Scientist: How does a small helical binder cover exposed aromatic and aliphatic side chains while satisfying the histidines and charged groups among them? That is the problem at this site on PTS sugar transporter subunit IIA from Mycoplasmoides fastidiosum.

The target sequence is: MSQQSKLFDPDMLAWSDEIKDWKTAVYKGVDLLVQQNKATPELATAIFATTDKFGPYYVFEPGLALLHAEPNSHSLTAATSTLILKDNVIFADQADKQARIIITMAAPDSNSHIDLIAEFSKVFGDQELKNQILQVQSLTEFKKLVKI

The starting design, an 85-residue minibinder, is: QEEEEESEEGLSEEQKRLRQMIKILKEFIRAYKPMLEIIEEEIEEIEEDPEGDEEELEELIDEYNPVKPLLEELEELLEEVEALL

Co-folded model of the target and the binder:
């Protein structure tokens, strides 16, 4: 298995044609983690609080977000969920902060936080793979692309 | 961070990947460094105010403590990846 499969877990993967709003996307991304006991629902509140204070810094470029808050007790086990939307949603009313590939990170401590960031950077440091991920049209296509 | 505009001619595939990883790590550092600076300034302001809100100070310290070592580890990881170029 490639290292990319360690970032993505099919049990915490979802597609939505219905979500059009960033707060709903945050709740859904966190809920995927909560359903697998990786986080508590309060992780969403922490992400909103960080966004209110510092803006949607976690939106790296059009299409891609890595939702996270500081390491905290709302993250129980290091993991990510992946929510893929039909279209980009605008985060915090900032038009240049749009994403349709929404990865939500649970990281209970600094070491697990850095490990997940390192995995993220390995996957999305592959420019060709990143461009393919940003263009996926189904979960089946996504799973094949990231080998899960 | 600058986008990749032209082929990185003369670079191996591993070197291209490392350069992209460095770019991403720098974006994380660029995000966290100002956050930490803002938190430090807010802490200092409350500590210097005789009427400073102790509950707010405690919350700021709780934000600060996990972020500072994270930033340090990100900077170390960046140096390690840069050394592979």
């Amino acid at each position: 298995m490639s290292q990319q499969s360690k970032l993505f877990d099919p049990d915490m993967l979802a597609w939505s044609d219905e979500i059009k709003d960033w707060k709903t996307a945050v709740y859904k991304g966190v809920d995927l983690l909560v359903q697998q006991n990786k986080a508590t629902p309060e992780l969403a509140t922490a992400i909103f609080a960080t966004t209110d204070k510092f803006g949607p810094y976690y939106v790296f470029e059009p299409g891609l977000a890595l939702l996270h808050a500081e390491p905290n007790s709302h993250s129980l086990t290091a993991a990510t969920s992946t929510l893929i939307l039909k279209d980009n949603v605008i985060f915090a009313d900032q038009a240049d902060k749009q994403a349709r590939i929404i990865i939500t990170m649970a990281a209970p401590d600094s070491n697990s936080h850095i490990d997940l960031i390192a995995e993220f950077s390995k996957v999305f440091g592959d420019q060709e793979l990143k461009n393919q991920i940003l263009q996926v049209q189904s979960l089946t296509e996504f799973k094949k692309l990231v080998k899960i | 961070q600058e986008e990749e505009e032209e082929s990185e001619e003369g670079l191996s595939e591993e070197q291209k990947r490392l350069r992209q990883m460095i770019k991403i790590l720098k974006e994380f550092i660029r995000a966290y460094k100002p956050m930490l600076e803002i938190i430090e300034e807010e802490i200092e302001e409350i500590e210097e105010d005789p009427e400073g809100d102790e509950e707010e100070l405690e919350e700021l310290i709780d934000e600060y403590n996990p972020v500072k070592p994270l930033l340090e580890e990100l900077e170390e990881l960046l140096e390690e990846v840069e050394a592979l170029l």

Colleague: It lays two helices across the site. Every structure and binding outcome here comes from computation, not experiment. Each variant is made from the baseline, the best design so far, and compared with it.

Scientist: Take Met21Leu/Val67Leu/Glu73Ala. Binder Met21 rests on target Ser121 and Lys122, Val67 meets target Glu70, and Glu73 grazes target Ser110, Asn111 and Ile114. Do these mutations disrupt association?

Colleague: Yes, association is predicted to suffer. The binder has no reliable placement, so the loss can't be traced to any one mutation.

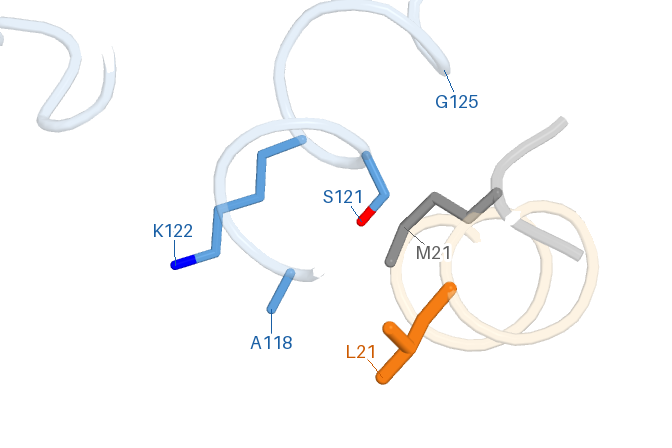
Met21Leu near target Ser121 and Lys122, with the old side chain gray, the new one orange and target residues blue. Here and below, any dashes link polar atoms that lie close in one sampled model; the description keeps to bonds found in a majority of the models.

Scientist: In Arg17His/Glu27Leu/Met35Pro, the original residues respectively brush target Gly125, touch target Phe60, and cover target Phe54 and Tyr57. Is affinity better than the baseline's?

Colleague: No, predicted affinity is poorer, and the binding geometry is uncertain. Proline lacks the backbone NH that a helix needs, making Met35Pro a suspect, though it isn't isolated.

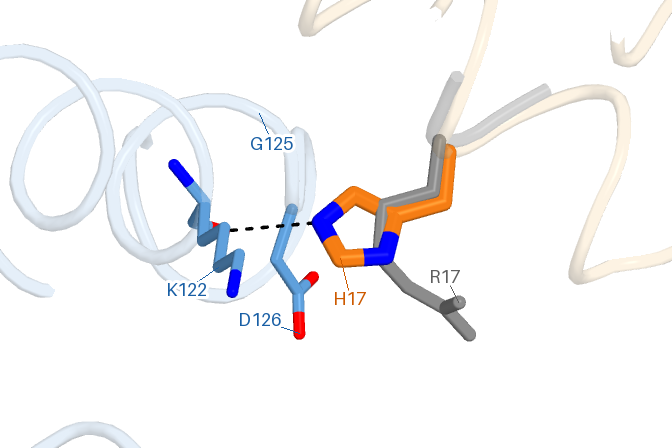
Arg17His near target Lys122, Gly125 and Asp126.

Scientist: Glu73Trp alone replaces the glutamate skirting target Ser110, Asn111 and Ile114. How would you classify it?

Colleague: As affinity-reducing in the prediction. No dependable complex emerges, so I can only guess that the rigid indole is too bulky there.

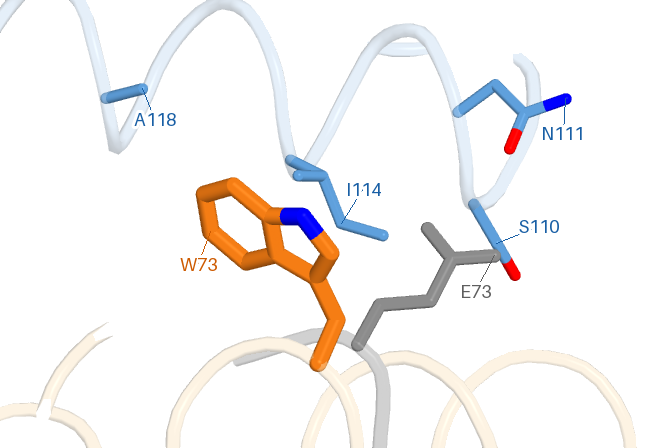
Glu73Trp near target Ser110, Asn111 and Ile114.

Scientist: Does Arg17His by itself improve or spoil binding? The arginine hardly reaches target Gly125.

Colleague: It is predicted to improve it, and becomes the baseline. His17 hydrogen-bonds to the backbone of target Lys122 and nestles against that residue and Gly125, while binder Leu25 gains contact with target Ser121. A compact ring probably suits this helix end better than a long, flexible cation. The earlier combination apparently masked the benefit.

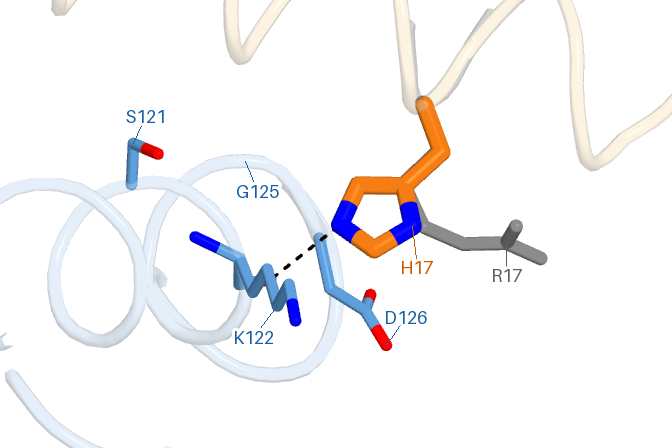
Arg17His beside target Ser121, Lys122, Gly125 and Asp126.

Scientist: Next is Met21Val/Leu25Ile/Glu27Ile. Met21 contacts target Ser121 and Lys122, Leu25 shares Ser121, and Glu27 meets target Phe60. Is association disrupted?

Colleague: Yes, the model predicts weaker association. Val21 keeps Ser121 but loses Lys122, and Ile25 only skims Ser121. Ile27 retains Phe60, and binder His17 adds target Asp126. The beta-branched replacements may reach less well or favor the helix less, but their effects can't be separated.

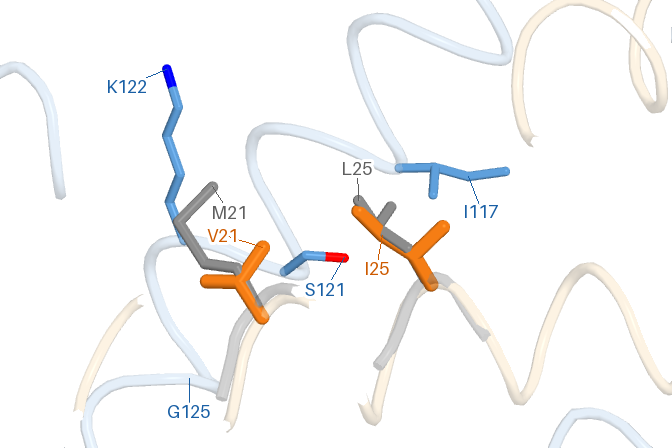
Met21Val and Leu25Ile facing target Ile117, Ser121 and Lys122.

Scientist: Ile24Leu swaps isomers where the binder meets target Phe120, Ser121 and Phe124. Does it give better affinity?

Colleague: No, computed affinity falls. Leu24 holds Ser121 and Phe124 but loses Phe120. Moving the branch seems to spoil the fit, so shape matters even at the same size and hydrophobicity.

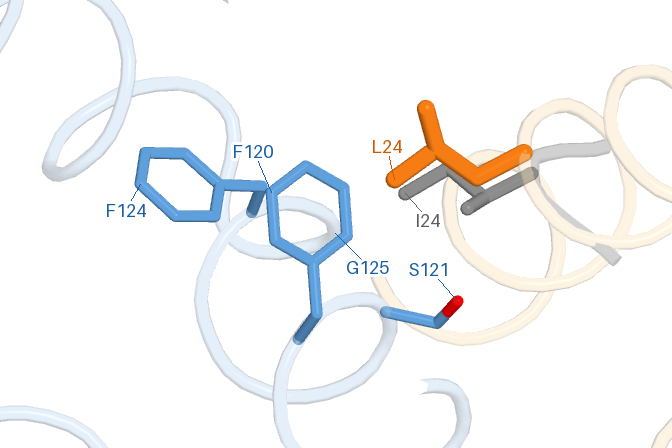
Ile24Leu against target Phe120, Ser121 and Phe124.

Scientist: Binder Glu63 forms a salt bridge with target Lys53 but lies near the like-charged target Glu70. Is Glu63Gln enhancing, reducing or neutral?

Colleague: Neutral for predicted affinity, so Glu63 stays. Gln63 hydrogen-bonds to Lys53. Giving up an attraction and a repulsion together may roughly cancel.

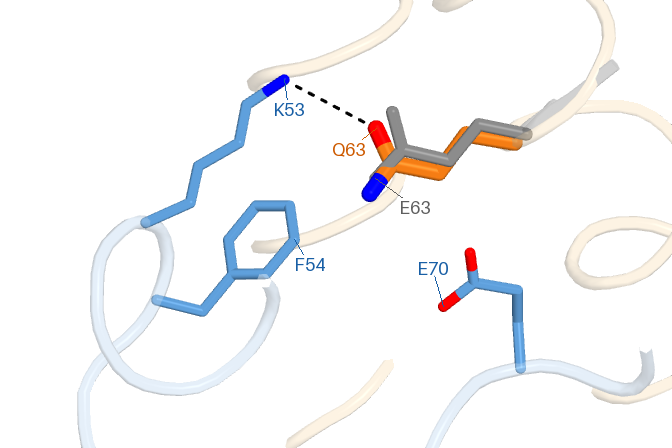
Glu63Gln near target Lys53, Phe54 and Glu70.

Scientist: Binder Leu74 sits on target Ile114 and Ile117. Does Leu74Phe help or hurt binding?

Colleague: It hurts predicted binding severely. Phe74 touches both isoleucines, but binder Tyr32 loses its hydrogen bond to target His113, and binder Leu25 leaves target Ser121. The larger ring probably props the binder out of position.

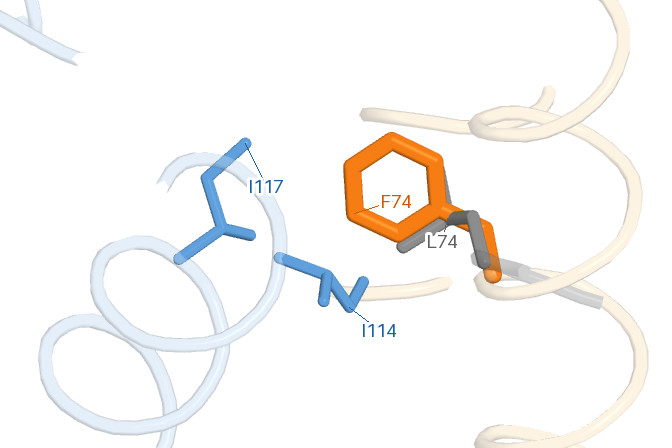
Leu74Phe against target Ile114 and Ile117.

Scientist: Consider Tyr32Arg/Pro69Ala/Leu74Phe. Tyr32 hydrogen-bonds to target His68 and His113, Pro69 grazes target Ser110, and Leu74 covers the two isoleucines. Does this disrupt association?

Colleague: Yes, the predicted disruption is large, with no trustworthy arrangement of the complex. Leu74Phe is already costly alone, so this says little about the other mutations.

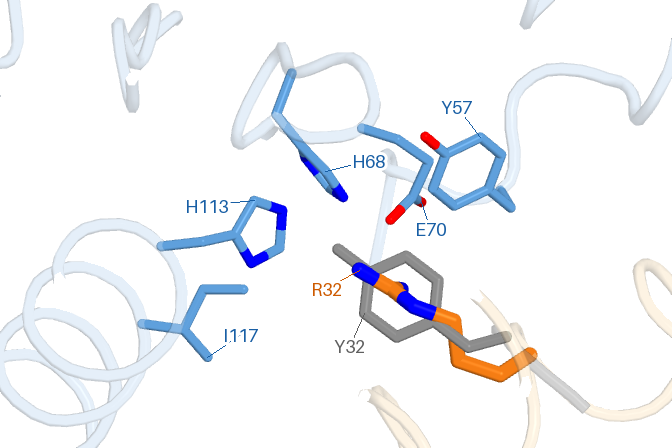
Tyr32Arg near target Tyr57, His68 and His113.

Scientist: For Gln20Val/Met35Trp/Pro69Leu, Gln20 touches target Gly125 and Gln127, Met35 spans target Phe54 and Tyr57, and Pro69 just reaches target Ser110. Does affinity beat the baseline's?

Colleague: No, modelled affinity is far poorer. Val20 keeps its partners and Leu69 settles on Ser110. Trp35 retains Phe54 but trades Tyr57 for target Thr50 and Glu70. Elsewhere, binder His17, Leu25 and Glu73 stop pressing against target Lys122, Ser121 and Ile114, respectively. Added bulk may shift the whole binder, though no single mutation can be blamed.

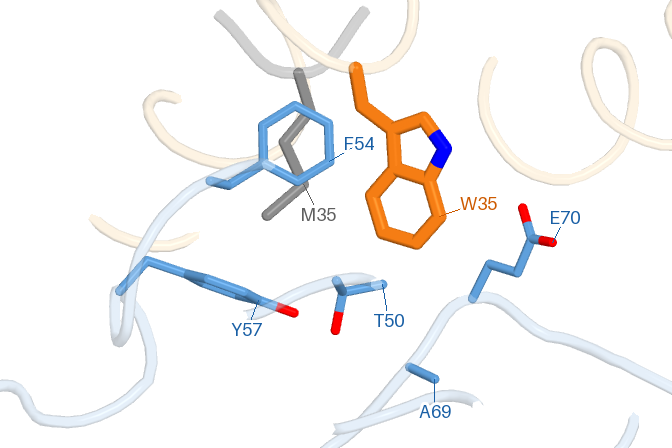
Met35Trp among target Thr50, Phe54, Tyr57 and Glu70.

Scientist: Binder Leu70 lies among target Pro71, His113 and Ile114. How do you classify Leu70Tyr?

Colleague: As strongly affinity-reducing, by prediction. Tyr70 leaves Pro71, reaches target Ile117 and hydrogen-bonds to His113, while binder Tyr32 loses its own bond to that histidine. The new ring seems to displace an existing interaction, echoing Leu74Phe.

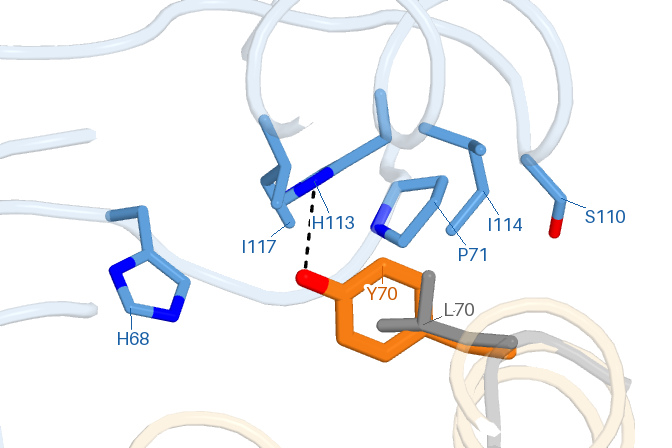
Leu70Tyr near target Pro71, His113, Ile114 and Ile117.

Scientist: Binder Pro66 leans on target Pro71. Does Pro66Ala improve or spoil binding?

Colleague: Predicted binding improves, and this is the new baseline. Ala66 only brushes target Glu70 and Pro71, while binder Glu63 now rests against Glu70. Those contacts don't readily explain the gain. Removing proline may let the second helix settle more comfortably.

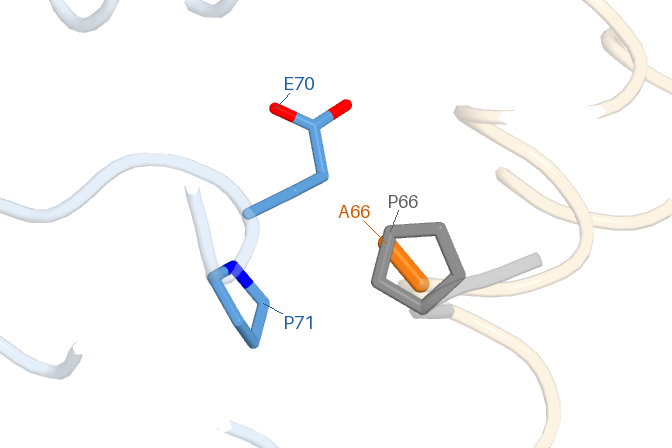
Pro66Ala beside target Glu70 and Pro71.

Scientist: Now Val67Ile/Pro69Gly/Glu73Met. Val67 touches target Glu70 and Pro69 skims target Ser110. In this baseline, Glu73 hydrogen-bonds to Ser110 and contacts target Ile114. Is association disrupted?

Colleague: No, it is predicted to strengthen, and all three mutations carry forward. Ile67 keeps Glu70, Gly69 makes no lasting contact, and Met73 lies across target Ser110, Asn111 and Ile114. Binder Gln20 and Glu63 lose contact with target Gln127 and Phe54, respectively. Flexible, nonpolar methionine may fit where tryptophan apparently doesn't, but the credit belongs to the set.

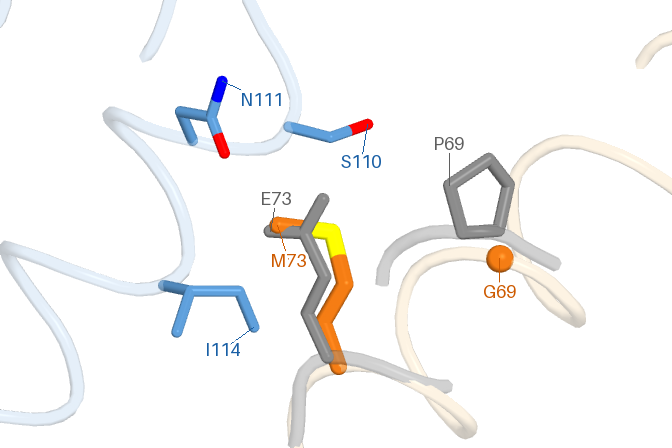
Glu73Met and Pro69Gly near target Ser110, Asn111 and Ile114.

Scientist: In Ala31Ile/Tyr32Asp/Met35Arg, all three original residues touch target Tyr57. Tyr32 also bonds to target His68 and His113, and Met35 covers target Phe54. Is affinity any better?

Colleague: No, it is expected to be poorer. Ile31 adds target Phe60. Arg35 keeps both aromatic partners, hydrogen-bonds to target Thr50 and forms a salt bridge with target Glu70. Asp32, however, has no persistent partner. Losing the tyrosine plausibly outweighs the additions, although that isn't isolated.

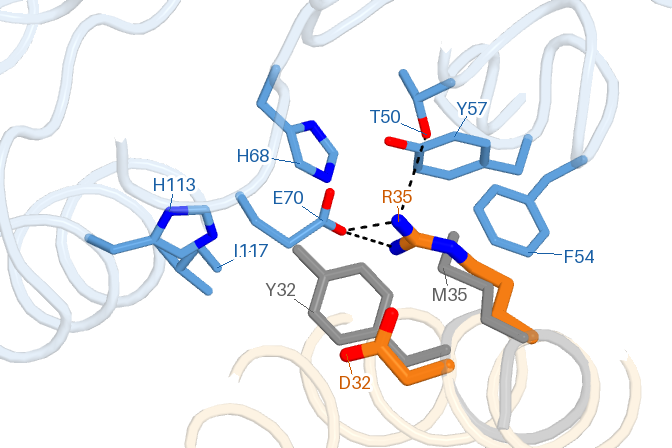
Met35Arg and Tyr32Asp near target Phe54, Tyr57, His68, Glu70 and His113.

Scientist: Binder Gln20 now contacts just target Gly125. Which class does Gln20Ser fall into?

Colleague: Its predicted effect on affinity is neutral, so Gln20 remains. Ser20 stays against Gly125 and hydrogen-bonds to its backbone and to target Gln127. At the rim, such bonds may do little more than replace bonds to water.

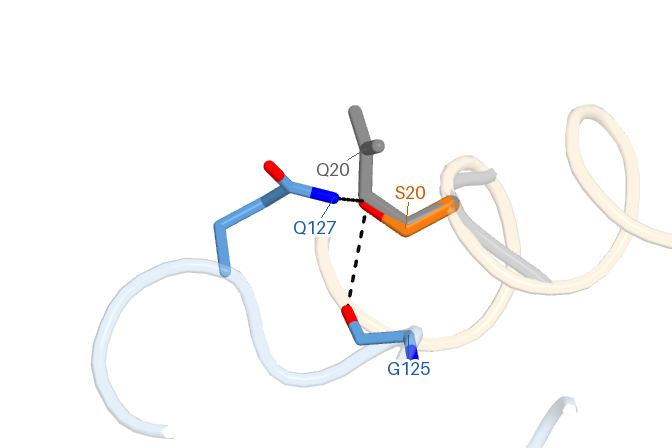
Gln20Ser beside target Gly125 and Gln127.

Scientist: Binder Glu27 lies against target Phe60. Does Glu27Phe improve or spoil binding?

Colleague: Neither, according to the prediction, and the baseline stands. Phe27 covers target Val59 and Phe60. Binder Ile24 also gains Phe60, but binder Phe28 loses it. The hydrophobic contact seems largely to be redistributed.

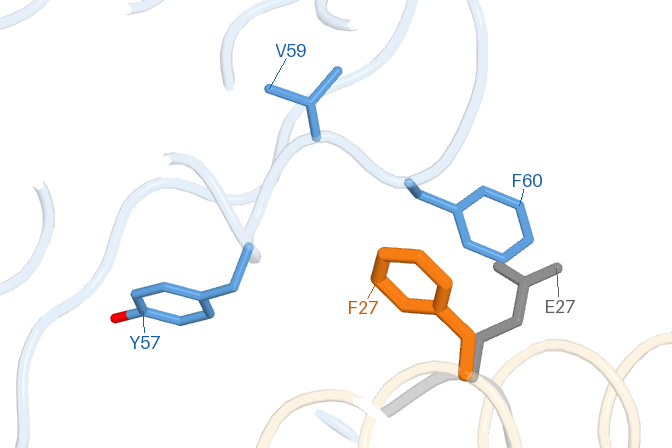
Glu27Phe near target Tyr57, Val59 and Phe60.

Scientist: What about Glu4Val/Ala31Gly/Leu70Asn? Glu4 sits in a loop with no stable target contact, Ala31 meets target Tyr57, and Leu70 touches target Pro71, Ser110, His113 and Ile114. Do they disrupt association?

Colleague: Yes, computed association weakens. Val4 is still uninvolved, and Gly31 scarcely reaches Tyr57. Asn70 hydrogen-bonds to target Glu70 and Ser110 but loses Ile114. Although binder Glu63 no longer sits close to target Glu70, lost nonpolar contact and a more flexible helix may together cost more.

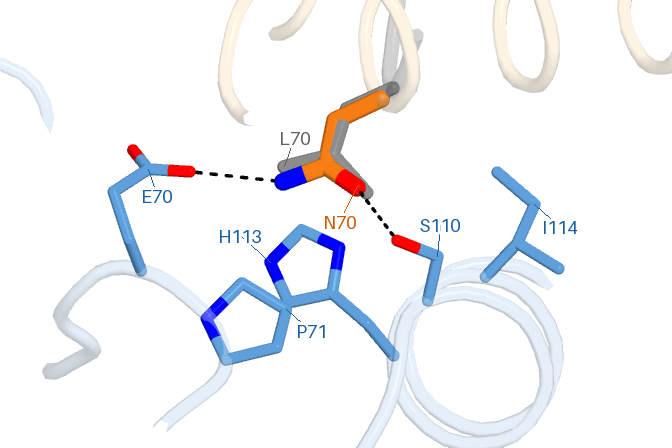
Leu70Asn among target Glu70, Pro71, Ser110, His113 and Ile114.

Scientist: Which design comes out best overall?

Colleague: The one carrying Arg17His/Pro66Ala/Val67Ile/Pro69Gly/Glu73Met. It is predicted to bind far better than the starting design, with a confidently modelled interface.

Its sequence is: QEEEEESEEGLSEEQKHLRQMIKILKEFIRAYKPMLEIIEEEIEEIEEDPEGDEEELEELIDEYNAIKGLLEMLEELLEEVEALL

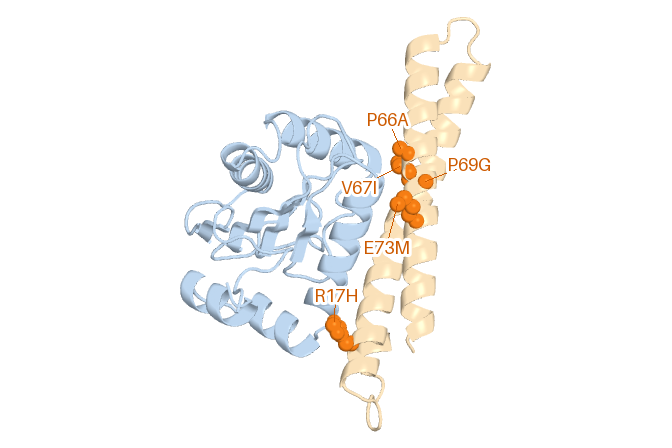
The final complex, with the target pale blue, the binder pale orange and side chains that differ from the start as orange spheres.

Scientist: So what does this target want from a binder?

Colleague: The predictions favor closely fitted nonpolar side chains around a polar anchor. On the first helix, Ile24 suits target Phe120 and Phe124, and Met21 and Leu25 meet target Ser121. Binder Phe28, never varied, spans target Phe60, Leu66, Ile117 and Phe120, while binder Met35 covers target Phe54 and Tyr57. The likely anchor is binder Tyr32, bonded to target His68 and His113. At the edges, binder His17 engages the backbone of target Lys122, and binder Glu42 and Glu63 pair with target Lys53.

On the second helix, the predictions favor leucines at binder positions 70 and 74, over the target's His113, Ile114 and Ile117 patch. They prefer alanine to proline at 66, and support Ile67, Gly69 and Met73 as a group. Binder positions 20, 27 and 63 tolerate some change without benefit. What they disfavor is leucine at 24, large aromatic rings at 70, 73 or 74, and new contacts that come at the expense of Tyr32's hydrogen bonds.